Side-chain replacements in a minibinder against a Paraburkholderia universal stress protein

The target was a universal stress protein from Paraburkholderia, possibly a single domain of it, with this sequence: MNDLPNSCIDGRVVAVRFRYVLVEYDGSTRTWMAVQRAADIAIEHGARLHVLWVVDMPTVGLDVALSVFEDEVWYATGQLESLRRDLGDRLAHTQIAVRVGERVREIVRYAREYSVGEVVVPVDRRMPKFMSAGARIKRMLADEGCKVTVVDVGDRS

The starting binder was a 90-residue miniprotein: MEVFAQYSSEDANLIGFEIEEEDSKELIYLIKDKKGKRYRVFIKVNKNGKKISESAKTKDGKEVDIDEIKEIVKNIKGEDSKLLKLLEQE

Here is the predicted structure of the unmutated complex.
Amino acid sequence: MNDLPNSCIDGRVVAVRFRYVLVEYDGSTRTWMAVQRAADIAIEHGARLHVLWVVDMPTVGLDVALSVFEDEVWYATGQLESLRRDLGDRLAHTQIAVRVGERVREIVRYAREYSVGEVVVPVDRRMPKFMSAGARIKRMLADEGCKVTVVDVGDRS
Amino acid sequence: MEVFAQYSSEDANLIGFEIEEEDSKELIYLIKDKKGKRYRVFIKVNKNGKKISESAKTKDGKEVDIDEIKEIVKNIKGEDSKLLKLLEQE
Repeated sequence: MNDLPNSCIDGRVVAVRFRYVLVEYDGSTRTWMAVQRAADIAIEHGARLHVLWVVDMPTVGLDVALSVFEDEVWYATGQLESLRRDLGDRLAHTQIAVRVGERVREIVRYAREYSVGEVVVPVDRRMPKFMSAGARIKRMLADEGCKVTVVDVGDRS
Repeated sequence: MEVFAQYSSEDANLIGFEIEEEDSKELIYLIKDKKGKRYRVFIKVNKNGKKISESAKTKDGKEVDIDEIKEIVKNIKGEDSKLLKLLEQE
């Protein structure tokens, strides 16, 4: 049996775990820059890029919020499709997804579902570092073998 | 609330949401057909998965025949086909 493109450890064949890179996109320049960094990482490592848009779901009743979050769901879908096209042929297989819920929780859930190896997030300068999305994601994915990369894109980007 | 289905193709876009309640689930499907027309489908099921109620509306609130929704989603497969099965129940 020829080696798979994977490593063989202790005389047993270990299935190649696809290396996935996850990044959040919300249409802002800050997250667009994070997507560019995540795309570079994915290309460098031969990994598949996943781009996630999280629509915030208010705690009030769904009836009140439905028209508002539906518009954002369809806007997000269109923006993600456009972004995938703009990433070009080298990343044509990029997975795009829309989730609804609390931002950090949905990012972590997605990362677990796909066994993501790296999550890329922009820095949040408006919060203490320990309260940032990046810090929360790192804590929740501790011991999951998932690297969290925080991208500093500056205030005026 | 959790997304439990997502489908995107030239033919239709569908995103399904599930809200757990004490003795039932509410399922909400947001659908955009190939012409860009938007629909909302509301289905409530009990804990056994039996449909309690169903309705469909356009985005602007006009009632839509369930048979029209079935036609839009008839070719969806897998987990996304749950909507069609629920619409055909009863």

The target site combined a helical surface, running from L62 to R84, with a strand from I96 to V100, and also took in M57 and R109. On the helical surface, the hydrophobic L66, F69, V73 and W74 lay among the acidic E70 and D71. The binder faced the site mainly through four strands. Nothing was assayed, and all structures and effects on binding were computed. Each variant was compared with its parent sequence, the best design up to that point.

The variant combining F17->L in strand 2 with R40->S in strand 4 was predicted to associate less readily than the starting binder. Binder F17 had rested against target F69 and V100, while binder R40 lay along target L66 and formed a salt bridge with E70. The variant could not be placed reliably and was dropped. Loss of either the ring or the charge could have been responsible.

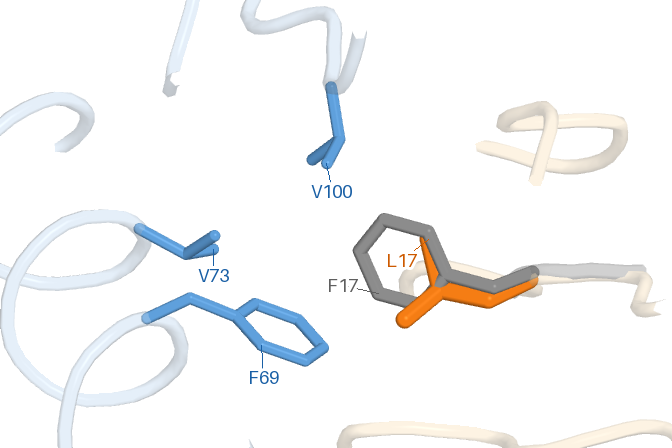
F17->L overlaid on the parent pose near target F69, V73 and V100, with the old side chain gray, the new one orange and target residues blue. These views use one predicted model apiece and draw its polar contacts as dashes; the text follows the consensus of the predictions, so the two can differ.

After I15->L in strand 2 and L30->V in strand 3, the modelled interface was far less stable. Binder I15 and L30 had both covered target V73 and W74, with L30 also reaching E70. No dependable binding geometry remained. Both replacements were hydrophobic, so shape or reach probably mattered at one or both positions.

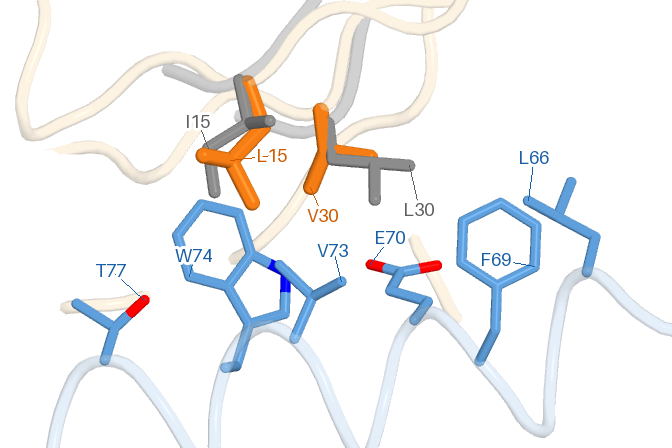
I15->L and L30->V overlaid on the parent pose, beside target E70, V73 and W74.

Applied alone to the starting binder, I15->Y was predicted to favor binding. The tyrosine kept the contacts with target V73 and W74, extended to V98 and hydrogen-bonded to T77. Elsewhere, binder M1 gained contact with target L62, and binder S8 lost its hydrogen bond to target E81. The larger ring apparently bridged the target's helix and strand while giving its hydroxyl a polar partner. This variant became the parent sequence.

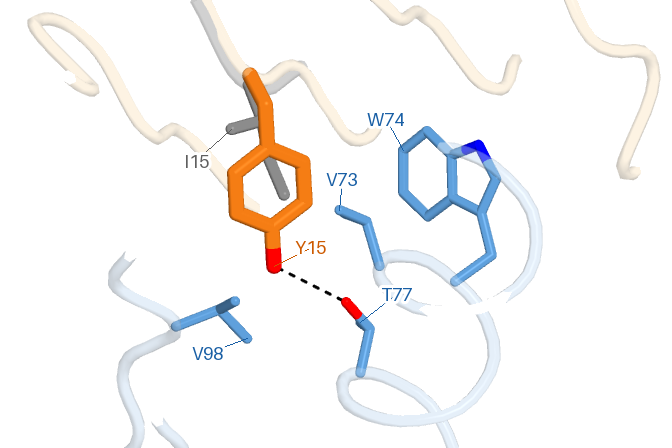
I15->Y with target V73, W74, T77 and V98.

Against the new parent, the L30->K variant lost heavily on predicted affinity. Binder L30 had sat against target F69, E70 and W74, and the lysine variant had no reliable placement. Burying a charge between aromatic side chains probably cost more than any attraction to target E70 returned.

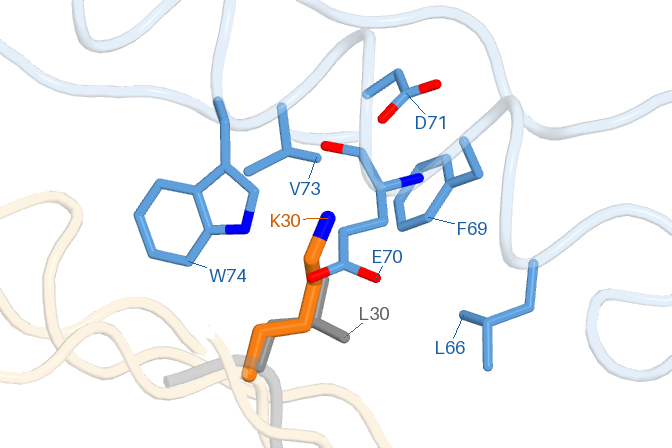
L30->K overlaid on the parent pose, near target F69, E70 and W74.

Introduced into strand 4, R38->I severely compromised the computed affinity. Binder R38 had formed a salt bridge with target D71 while lying against W74, and the variant's bound position was uncertain. Arginine can pair with a carboxylate and cover an indole ring at once, which a short, branched hydrocarbon cannot do.

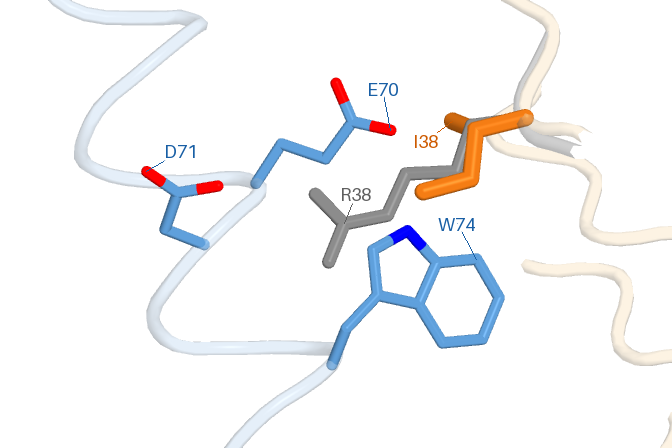
R38->I overlaid on the parent pose, with target E70, D71 and W74.

A variant carrying F17->L and L30->A was expected to associate far less readily than the parent. Both replacements shrank side chains that had touched target F69, and no convincing complex emerged. The hydrophobic center was probably left underfilled, although the two effects could not be separated.

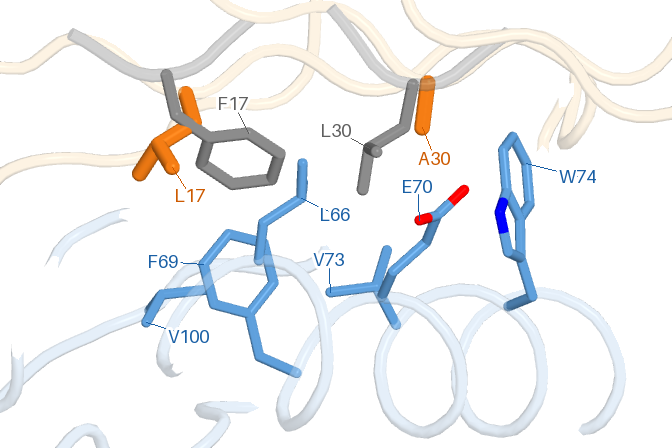
L30->A and F17->L with target F69, V73, W74 and V100.

With L30->H and K32->Q, both in strand 3, the interface was predicted to be much less stable. Binder L30 and K32 had each contacted target W74, whereas the new contacts could not be assigned with confidence. Histidine is more polar than leucine and glutamine is shorter than lysine, so either could have covered the tryptophan less well.

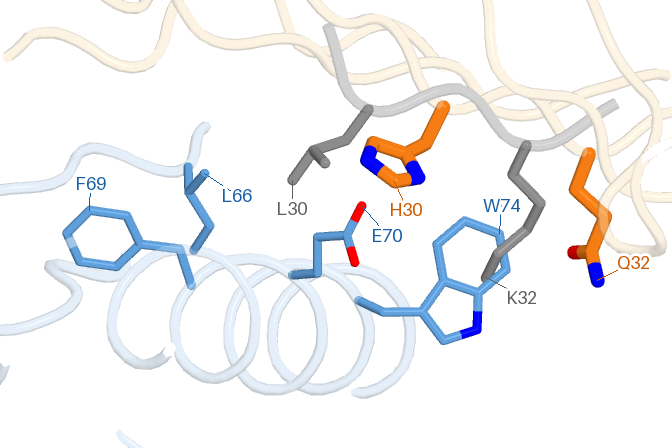
L30->H and K32->Q with target L66, F69, E70 and W74.

The strand 3 replacement I31->E strongly disfavored binding in the model and left the bound arrangement unresolved. Binder I31 had only grazed target W74, so direct contacts did not explain the result. Because side chains alternate sides along a strand, this one may have faced the binder's core, where a charge could disturb the fold.

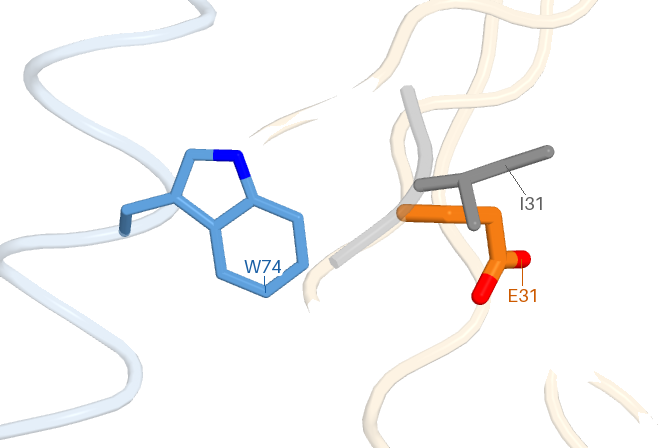
I31->E with target W74.

The variant with Y15->F and L30->F roughly tied with the parent on predicted affinity. Binder F15 touched target V73, V98 and V100 but lacked the W74 contact and T77 hydrogen bond, while binder F30 added target L66 and V73 to the leucine's partners. The binder shifted, separating its M1 from target L62, its N13 from target W74 and its Q6 from the target V98 backbone. Broader packing may have offset these losses, and the parent was retained.

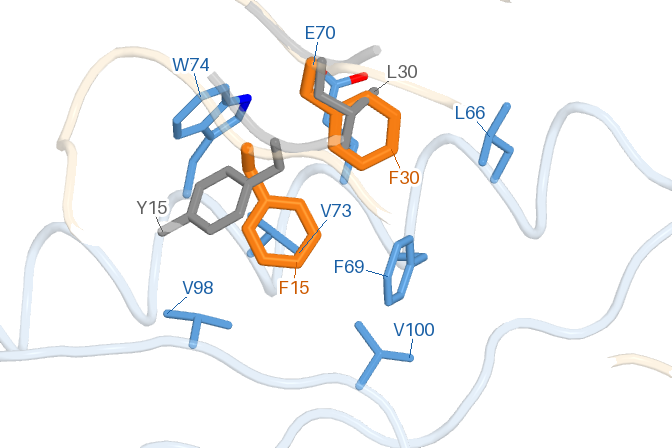
L30->F and Y15->F with target L66, F69, V73, W74, V98 and V100.

Together, K32->Y and R38->D greatly reduced the modelled affinity. Binder Y32 lay against target W74 and T77, but binder D38 had no salt bridge and hardly reached W74. As the binder moved, its N13 and Y15 left target W74, and its Q6 traded a hydrogen bond to the target V98 backbone for one to E106. New contacts, including binder F17 with target M57, did not compensate. Repulsion between binder D38 and target D71 was a plausible cause, but was not isolated.

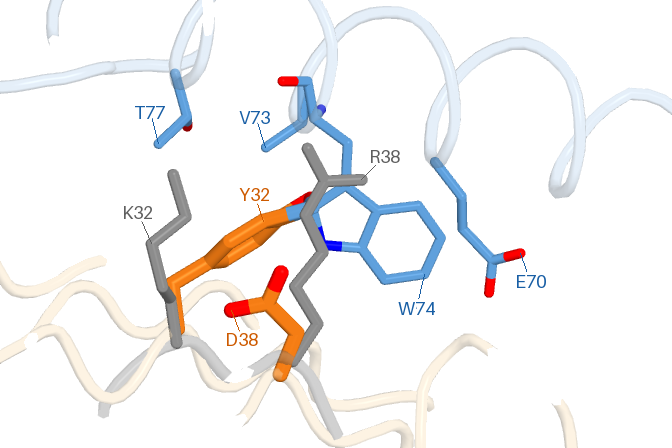
K32->Y and R38->D with target E70, V73, W74 and T77, with the parent binder overlaid on the new pose.

The S8->I variant, altered in strand 1, was predicted to associate more readily than the parent. Binder S8 had lacked a consistent partner since tyrosine entered position 15, whereas isoleucine settled against target E81 and I96. It probably filled a space between the target's helix and strand, using the glutamate's methylene groups as a packing surface. The replacement was carried forward.

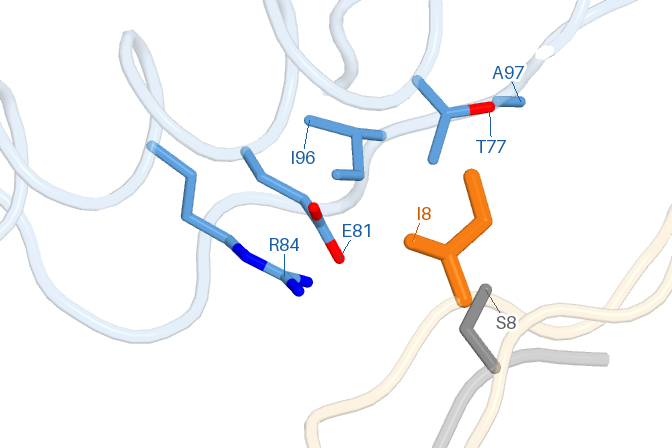
S8->I with target T77, E81, R84 and I96.

After K59->Y, in a binder loop, the computed interface was less stable. In this parent the lysine only brushed target E70, while the tyrosine leaned on E70 and hydrogen-bonded to D71. These added contacts did not account for the decline, which may have reflected the removal of a positive charge near two acidic residues.

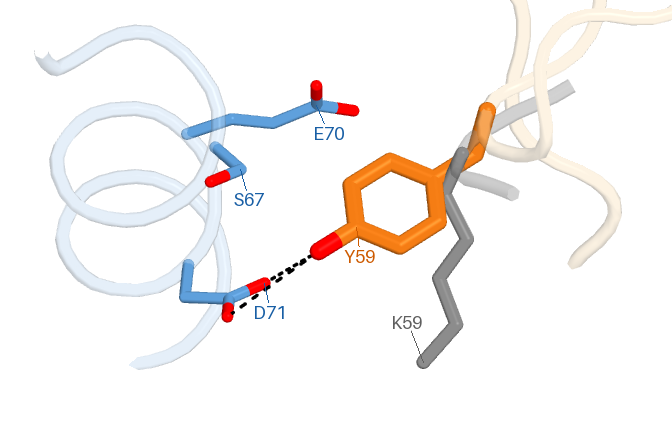
K59->Y with target S67, E70 and D71.

In strand 1, E2->R was predicted to be about neutral for binding. The salt bridge from binder E2 to target R109 disappeared, and the new arginine made only glancing contact with target M57. The bridge therefore seemed to contribute little, and the parent was kept.

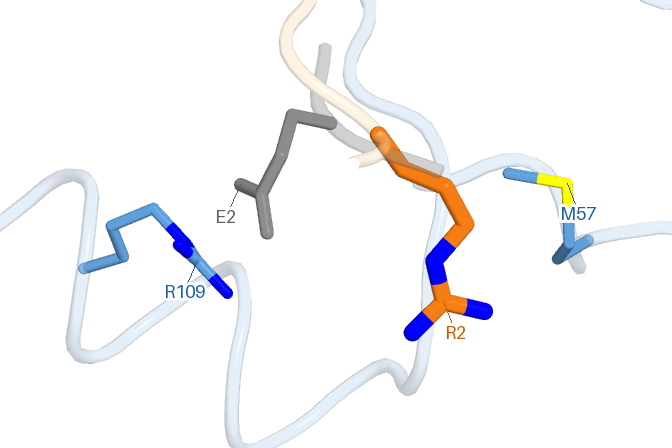
E2->R with target M57 and R109.

The R38->Q variant lost to the parent on expected affinity. Glutamine stayed against target W74 but could not form the salt bridge with D71, and binder K59 gained contact with target E70. Since the tryptophan contact survived, the result suggested that the charge at binder position 38 mattered, in line with the isoleucine and aspartate variants.

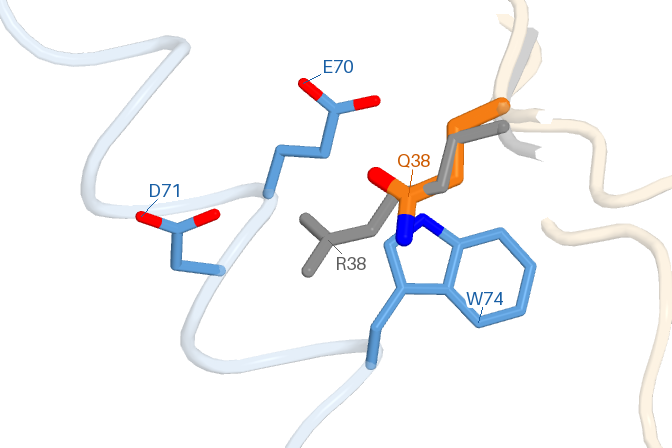
R38->Q with target E70, D71 and W74.

Introduced together, F4->I in strand 1 and I28->L in strand 3 greatly improved the predicted affinity. Binder position 4 had no persistent target contact before or after. Binder I28 had rested on target L62, whereas L28 only skimmed L62 and L66. The contacts did not explain the gain, and neither replacement could be credited alone, although better packing within the binder was one possibility. Both entered the parent sequence.

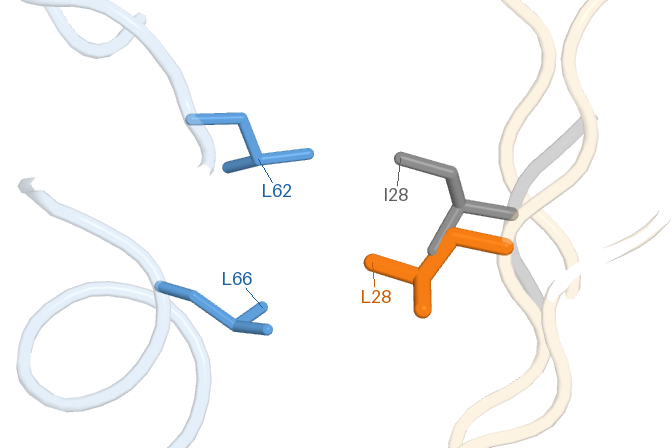
I28->L with target L62 and L66.

The E2->Q variant was predicted to associate about as readily as this parent. Glutamine gave up the salt bridge with target R109 and found no regular partner, again suggesting that the bridge was dispensable. It was not adopted.

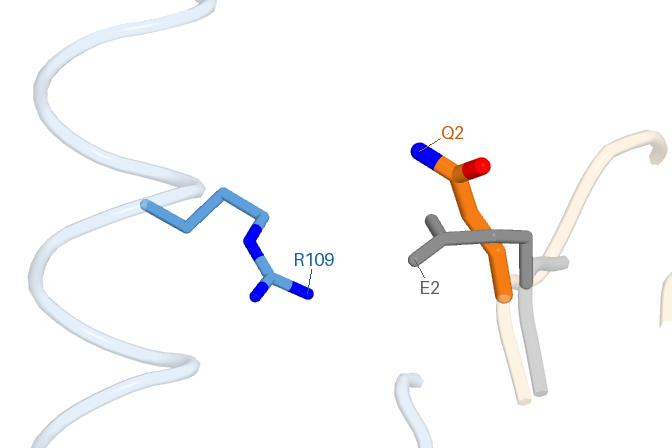
E2->Q with target R109.

The best design carried F4->I, S8->I, I15->Y and I28->L. It had a confidently modelled interface and was predicted to bind far better than the starting binder. Its sequence was: MEVIAQYISEDANLYGFEIEEEDSKELLYLIKDKKGKRYRVFIKVNKNGKKISESAKTKDGKEVDIDEIKEIVKNIKGEDSKLLKLLEQE

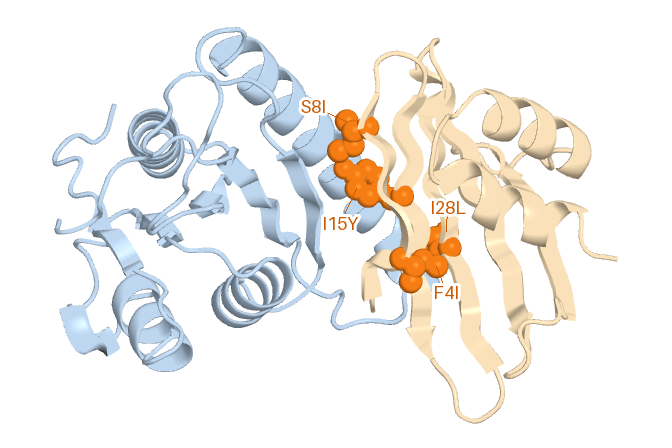
The whole final complex, with the target pale blue, the binder pale orange and side chains that differ from the start as orange spheres.

Overall, the predictions favored a binder that covered target F69, V73 and W74 with large nonpolar or aromatic side chains and met the neighboring acidic residues with positive charge. On the binder, this meant tyrosine at 15 to reach target T77 and V98, leucine at 30, isoleucine at 8 against target I96, and arginine at 38 to engage target D71 and W74. Phenylalanine at 30 was tolerated alongside Y15->F. Binder F17, K32 and R40 appeared worth keeping, although they were changed only in paired replacements, and lysine was preferred to tyrosine at 59, where it formed a salt bridge with target D71 in the best design. Binder I4 and L28 were favored as a pair, while position 2 accepted acidic, basic or neutral polar residues. The predictions argued against small or polar residues at binder position 30, an acidic residue at 31 and loss of the positive charge at 38.